# Antibody replacements against a Methanothrix nucleotidyl transferase domain

The starting design was an antibody Fv modelled against a polymerase nucleotidyl transferase domain-containing protein from Methanothrix. Every structure and binding outcome here came from computation, not experiment.

Target sequence: MQFLAEPSWKKRVLGVLLYGSWARGDAGPDSDIDLCLVAPVAEDRAGLWREFVSHLRSEKYDLRIFEILPLYIKMAVIEEGSVLWSRDILELYEYFYPFRREWDDQKHRHTLSAGEVKELISAARRTRAGGGP

Starting design, numbered sequentially along each chain: VH: QVQLVQSGAEVKKPGSSVKVSCKASGYNFAVKKTHWVRQAPGQGLEWMGEILAFNGETDYNQRFKGRVTITADESTSTAYMELSSLRSEDTAVYYCARFKGPPVLILDIWGQGTLVTVSS VL: DIVMTQTPLSLSVTPGQPASISCRSSQSLTSPNGFSLLHWYLQKPGQSPQLLIYEASTRFSGVPDRFSGSGSGTDFTLKISRVEAEDVGVYYCMQTLQSLWTFGQGTKLEIK

This is the structural model for those sequences.
Amino acid sequence: MQFLAEPSWKKRVLGVLLYGSWARGDAGPDSDIDLCLVAPVAEDRAGLWREFVSHLRSEKYDLRIFEILPLYIKMAVIEEGSVLWSRDILELYEYFYPFRREWDDQKHRHTLSAGEVKELISAARRTRAGGGP
Amino acid sequence: QVQLVQSGAEVKKPGSSVKVSCKASGYNFAVKKTHWVRQAPGQGLEWMGEILAFNGETDYNQRFKGRVTITADESTSTAYMELSSLRSEDTAVYYCARFKGPPVLILDIWGQGTLVTVSS
Amino acid sequence: DIVMTQTPLSLSVTPGQPASISCRSSQSLTSPNGFSLLHWYLQKPGQSPQLLIYEASTRFSGVPDRFSGSGSGTDFTLKISRVEAEDVGVYYCMQTLQSLWTFGQGTKLEIK
Repeated sequence: MQFLAEPSWKKRVLGVLLYGSWARGDAGPDSDIDLCLVAPVAEDRAGLWREFVSHLRSEKYDLRIFEILPLYIKMAVIEEGSVLWSRDILELYEYFYPFRREWDDQKHRHTLSAGEVKELISAARRTRAGGGP
Repeated sequence: QVQLVQSGAEVKKPGSSVKVSCKASGYNFAVKKTHWVRQAPGQGLEWMGEILAFNGETDYNQRFKGRVTITADESTSTAYMELSSLRSEDTAVYYCARFKGPPVLILDIWGQGTLVTVSS
Repeated sequence: DIVMTQTPLSLSVTPGQPASISCRSSQSLTSPNGFSLLHWYLQKPGQSPQLLIYEASTRFSGVPDRFSGSGSGTDFTLKISRVEAEDVGVYYCMQTLQSLWTFGQGTKLEIK
């Protein structure tokens, strides 16, 4: 992660989070290492993704870009994740806050019905199928 | 269950050093920062520093620069805080605490504290 | 350094009565997004600190709803609507806006 301290990386990357089974502490030896790259001002996120992957030394890594994730997946990263690196932890916290507020508003406005749960699952499947690295 | 368990109380002479341990259980210690906070008798809480065991990165309260060293051992899920050149004003209870990390900037799990008494 | 000042430093309350604790900071604790990086901890006798309220007004998991927080900018208040015997201890406010995190000097709550 030392390369992230370089000016060109600091300008584009706000944070790197570990999430999923490794962040929870229940990963097995075959579990993917789920990483999330937070890049709110990056102009070429696909290029940034490729550059970041070039520094990863294992095919076990599953790298996602935070900004293209649907809100419920963003919230899973925020709530479940562990910050492996950040250029500024306060800036990362401030960047996450609007998503937390939006999510709390959605939860408070209605109890999810069976239909609403089904709809969220369907949306998640569409995003995962199209959002691969 | 999530907890932090610290080493026992110590009595030290001025000029010596103390090393307090903090063993984590119930979570992935390596990827959650551990902070150290002390409390002198009759006084409030004072932040000392932090470590991320994953990469060994530390940050220190500059009031302790040169006297405090924070380390971690991933294999035992244990953080350590060493304070050198002890003075009588270093008499305090020393706490370790887990940083919740964003979503919020808070310390959510605390160890039981370690009393360090510095006396001649 | 952000200086945190609590008032009162000591408070005696009859069980079932309300209590109010004030915390004032030397500069605004409002982040650019408009939220307050001010948190409240309780240290019960013989125990380590425990989180009660974060971001000025949000109760931490498991904290009874008789605890509430309010305020913004430089002035913050913790209220207990009905004090119970288990609420005795020392209450601290804490800021995490600047990297040198600082605490108030504490408010001791006692039952009379």

Heavy-chain CDR-H1 and CDR-H2 covered target strand residues around L84, while CDR-H3 reached helical residues including I89, Y93, F96 and R100. Light-chain CDR-L1 lay along target Y93, E94 and Y97, CDR-L2 met Y93 and R100, and CDR-L3 touched L90. Each variant was made from, and compared with, the best design so far.

## The light chain at target Y93 and R100

The first variant combined heavy-chain K32A with light-chain E55D. The lysine had grazed target G81 and S82, while the glutamate had formed a hydrogen bond with target Y93 and a salt bridge with R100. The pair was predicted to impair binding severely. No reliable pose emerged; aspartate kept the charge but may have lacked the reach.

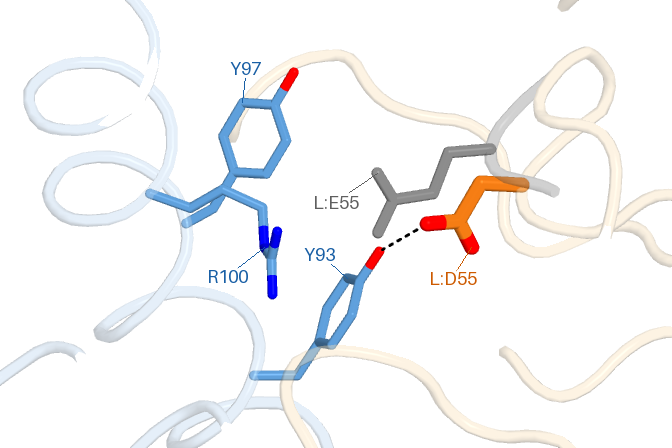
Light-chain E55D, with the old side chain gray, the new one orange, and target Y93, Y97 and R100 blue. These views use one predicted model apiece and draw its polar contacts as dashes; the text goes by what most predictions agree on, which may be fewer bonds.

Light-chain F35V and E55M replaced a ring lying against target Y93, E94 and Y97, along with that same glutamate. This variant underperformed badly in silico and could not be placed with confidence. Methionine cannot form a salt bridge, although either replacement could have contributed.

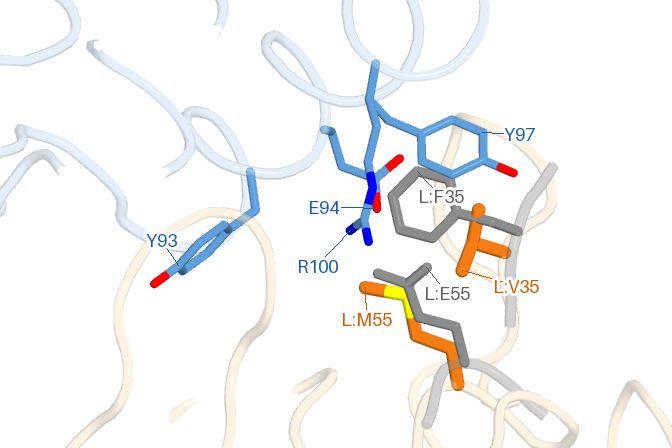
Light-chain F35V and E55M with target Y93, E94, Y97 and R100.

## The heavy-chain loops and their light-chain neighbours

Heavy-chain V31F came with light-chain S31Y. The valine had nestled against target L18, S82 and L84, and the serine against target E94. Together they were predicted to be harmless, with no gain. The tyrosine still touched E94, but the phenylalanine, perhaps too bulky, found no stable partner. Heavy-chain contacts with target L84, F96 and R100 also lapsed elsewhere, so the contacts did not explain the neutral result.

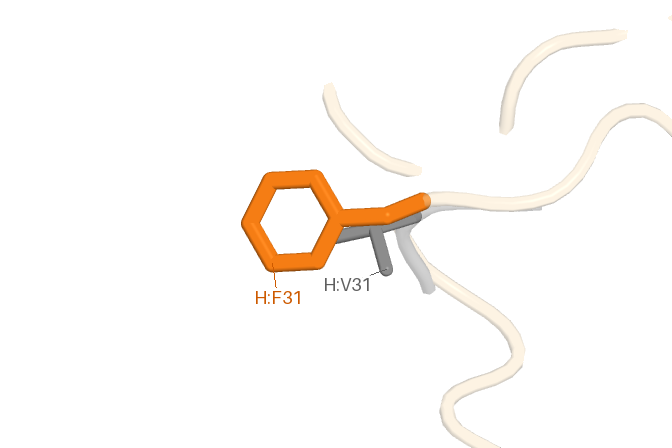
Heavy-chain V31F, with the old binder laid onto the new pose and no target residue near enough to draw.

Heavy-chain N28S and L105V altered an asparagine hydrogen-bonded to the backbone of target W22 and a leucine resting on target Y93. The combination was computed to be highly unfavorable. It gave no dependable pose, possibly because one or both shorter side chains no longer reached their partners.

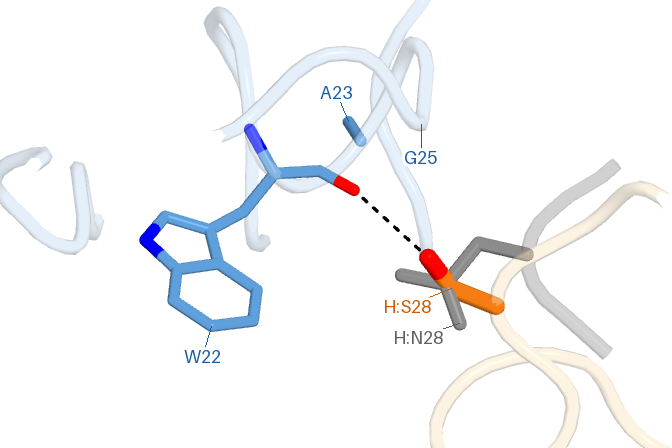
Heavy-chain N28S with target W22, A23 and G25.

In heavy-chain F54W and P102Q, the original phenylalanine had touched target L84, and the proline V83 and F96. Predicted binding hardly moved. Tryptophan kept target L84 and added M1, while glutamine kept only F96, so a gain may have offset a loss.

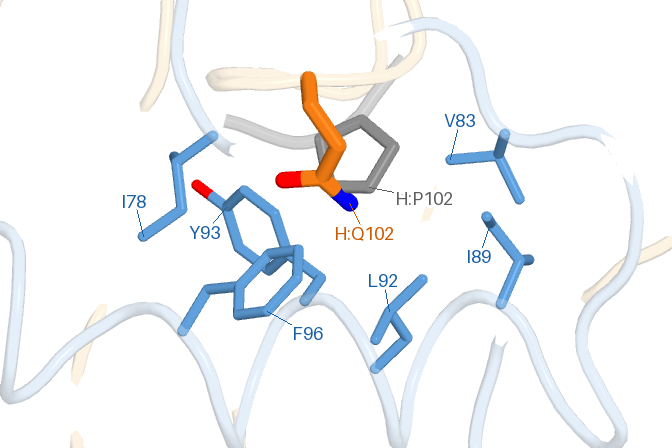
Heavy-chain P102Q with target I78, V83, I89, L92, Y93 and F96.

Heavy-chain F54Y changed the ring on target L84, while light-chain E55A removed the carboxylate linking target Y93 and R100. This pair was predicted to be very harmful. No trustworthy pose resulted, and the missing carboxylate was a plausible cause.

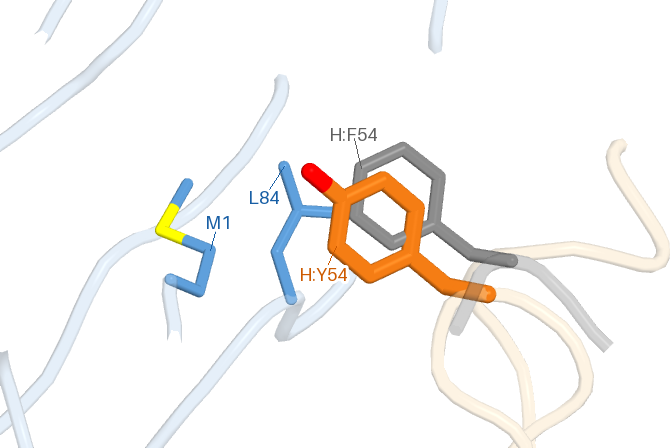
Heavy-chain F54Y, laid onto the earlier design's pose, with target M1 and L84.

Light-chain E55Q alone turned the partner of target Y93 and R100 into an amide. It was computed to be strongly unfavorable, leaving the pose uncertain. Because glutamine is nearly the size of glutamate, the result suggested that the negative charge facing R100 mattered.

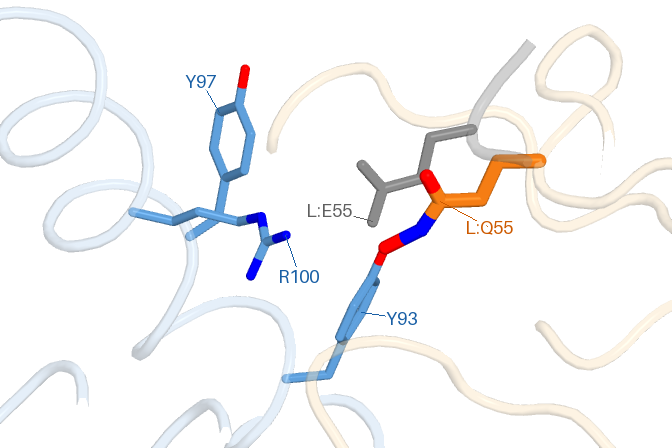
Light-chain E55Q with target Y93, Y97 and R100.

## The target's L84 strand and Y93 helix

Heavy-chain L52F and light-chain S31L enlarged residues touching target L84 and E94, respectively. The variant greatly outperformed the starting design in silico, and both replacements were carried forward. Phenylalanine stayed on L84, while leucine spanned target Y93 and E94. Light-chain P32 lost its contact with E94, and light-chain N33 its hydrogen bond to that residue's backbone. Extra nonpolar burial probably outweighed these losses, though neither replacement was tested alone.

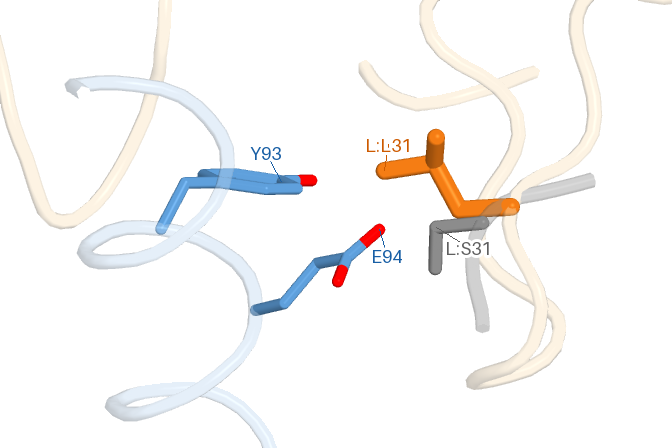
Light-chain S31L with target Y93 and E94.

Next came heavy-chain V31L and P103E. The valine had contacted target L18, S82 and L84; the proline had touched I78 and R100, hydrogen-bonding to the latter through its backbone. The pair was predicted to impair binding. Leucine lost L84, glutamate kept I78 and the backbone bond but no longer lay against R100, and heavy-chain N28 released target W22. The larger leucine may have displaced CDR-H1.

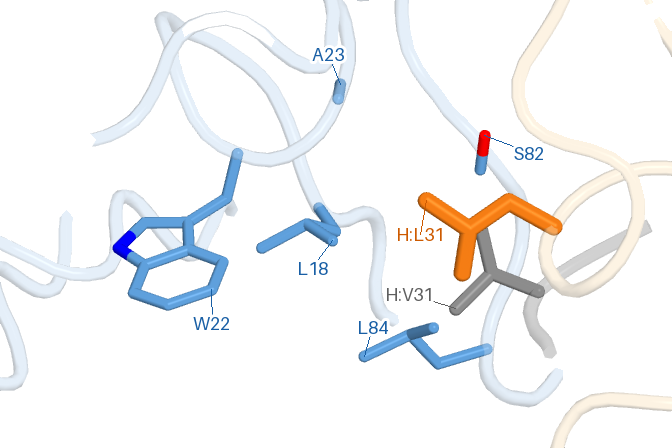
Heavy-chain V31L with target L18, W22, A23, S82 and L84.

Light-chain L37K and E55D both replaced residues touching target Y93, the glutamate also pairing with R100. In silico, the variant underperformed by a wide margin and had no convincing pose. A shortened acid, a charge at a nonpolar contact, or both could have been responsible.

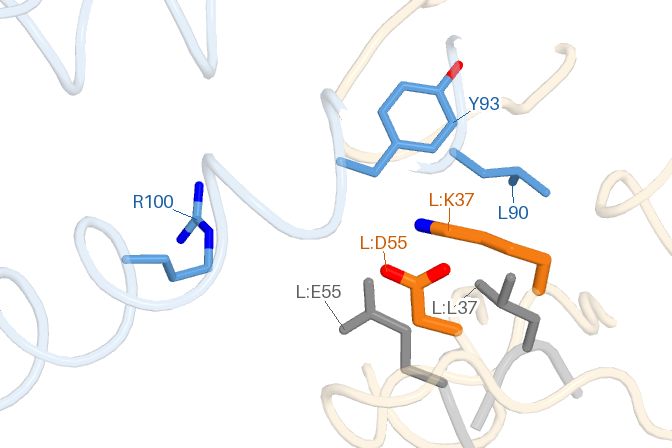
Light-chain L37K and E55D with target L90, Y93 and R100.

## CDR-L1 and CDR-H3 along the helix

Light-chain N33S shortened a residue leaning on target Y97. It was predicted to be helpful and was kept. Serine preserved that contact, and light-chain P32 returned to target E94. Heavy-chain P102 moved from target I89 and F96 to I78 and Y93, while heavy-chain P103 left I78. The smaller side chain may have let the interface settle differently.

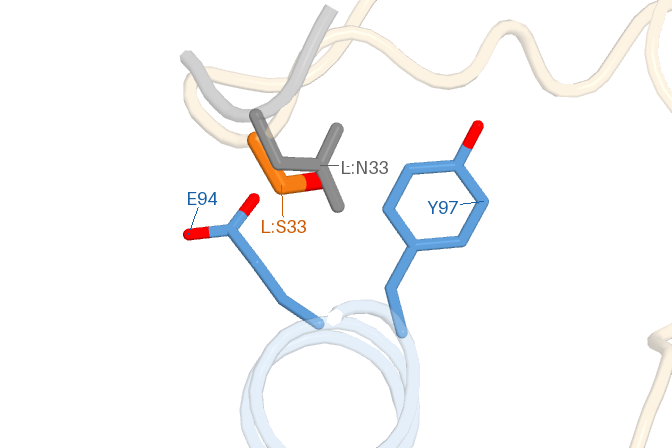
Light-chain N33S with target E94 and Y97.

Heavy-chain P103G and light-chain F35V trimmed a proline against target R100 and a ring against target Y93 and Y97. The combination was computed to be favorable and became the best design so far. Glycine retained the backbone hydrogen bond to R100, and valine still met both tyrosines. Heavy-chain P102 traded target I78 and Y93 for L92 and F96, light-chain L31 regained Y93, and light-chain P32 left E94. Added flexibility may have reseated CDR-H3, but the two effects were not separated.

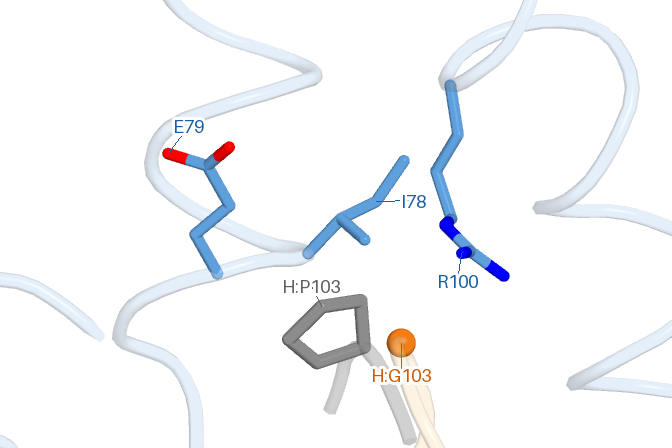
Heavy-chain P103G with target I78, E79 and R100.

Heavy-chain F54Y and V104M changed the ring on target L84 and a valine skimming target Y93 and R100. The computed effect was neutral. Tyrosine held L84 and methionine only brushed Y93, suggesting that the added atoms found little to engage.

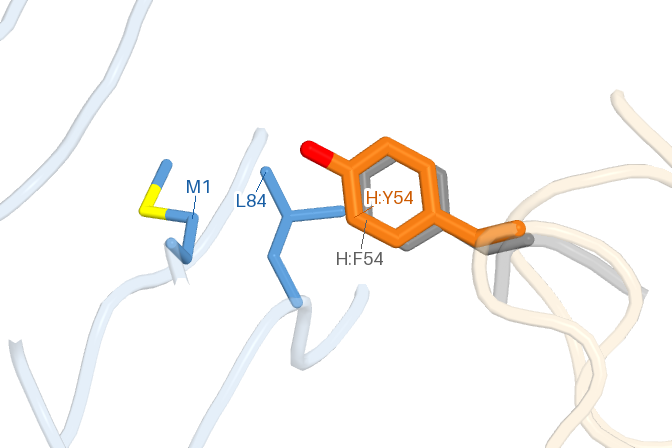
Heavy-chain F54Y with target M1 and L84.

Light-chain P32D replaced a proline in marginal contact with target E94. It was predicted to be harmless but offered no advantage. Aspartate made no lasting contact, light-chain S33 lost its hydrogen bonds to E94, and light-chain L97 picked up target L90. These shifts may have cancelled out.

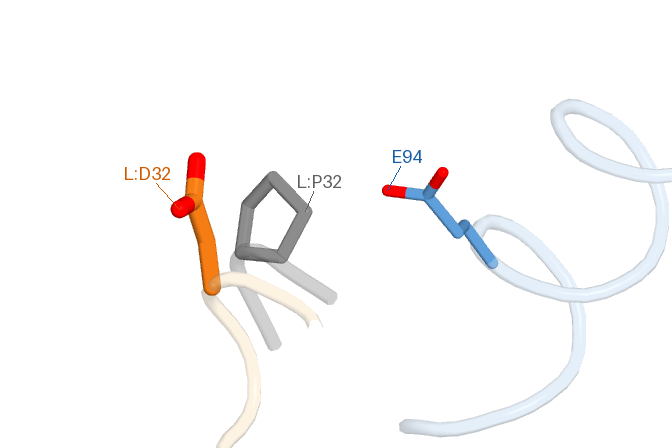
Light-chain P32D with target E94.

## Nonpolar contacts at target L84 and Y93

Heavy-chain F52Y added a hydroxyl to a ring on target L84, and light-chain L37F enlarged a leucine on target Y93. Together they were predicted to impair binding sharply. The tyrosine shifted onto target V83 and hydrogen-bonded to its backbone, while the new phenylalanine met L90 instead of Y93. Heavy-chain P102 exchanged target L92 for L17 and G81, and light-chain L31 and S33 lost their packing against Y93 and Y97, respectively. The new hydrogen bond apparently could not compensate for a looser fit along the helix.

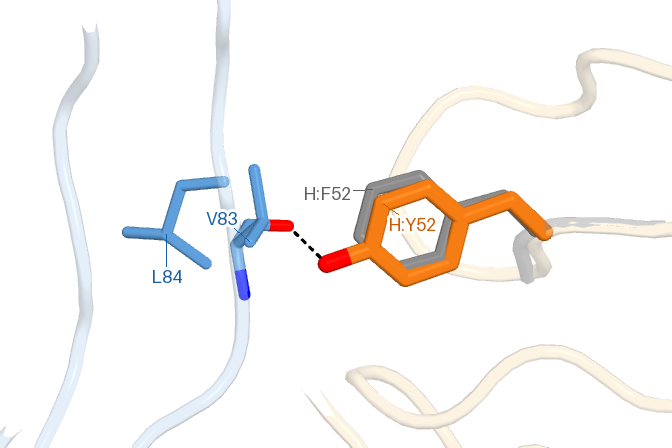
Heavy-chain F52Y with target V83 and L84.

Light-chain L37I changed only the branching of the side chain on target Y93. It performed about the same in silico and was not retained. Isoleucine maintained the contact, probably owing to its similar size and chemistry, and light-chain L97 gained target L90.

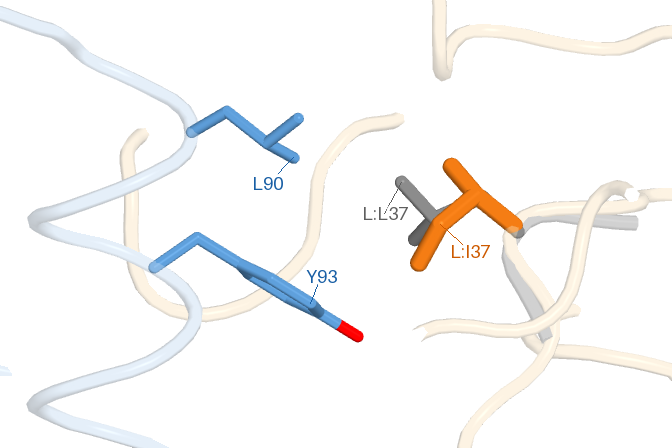
Light-chain L37I with target L90 and Y93.

## The interface as a whole

The best design overall carried heavy-chain L52F and P103G with light-chain S31L, N33S and F35V. It far outperformed the start in silico, and its interface was modelled with confidence.

Final design: VH: QVQLVQSGAEVKKPGSSVKVSCKASGYNFAVKKTHWVRQAPGQGLEWMGEIFAFNGETDYNQRFKGRVTITADESTSTAYMELSSLRSEDTAVYYCARFKGPGVLILDIWGQGTLVTVSS VL: DIVMTQTPLSLSVTPGQPASISCRSSQSLTLPSGVSLLHWYLQKPGQSPQLLIYEASTRFSGVPDRFSGSGSGTDFTLKISRVEAEDVGVYYCMQTLQSLWTFGQGTKLEIK

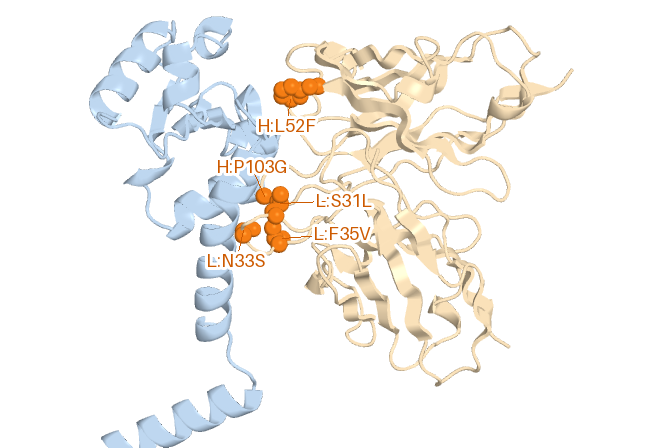
The final complex, with the target pale blue, the binder pale orange and side chains differing from the start as orange spheres.

The predictions most consistently favored glutamate at light-chain 55, facing target Y93 and R100. Along the same helix, they favored aliphatic light-chain residues (L31, V35, and leucine or isoleucine at 37), with the small, polar light-chain S33 hydrogen-bonding to target E94.

On the heavy chain, they favored compact V31 with aromatic F52 and F54 around target L84, and position 54 accepted other rings. Heavy-chain N28 bonded to the backbone of target W22, heavy-chain P102 and L105 supplied nonpolar packing, and heavy-chain G103 met target R100 through backbone alone.

Above all, the predictions argued against replacing light-chain E55. On the less certain evidence of paired replacements, they also discouraged shortening heavy-chain N28 or L105, combining heavy-chain V31L with P103E, adding a hydroxyl at heavy-chain 52, and placing charge or aromatic bulk at light-chain 37.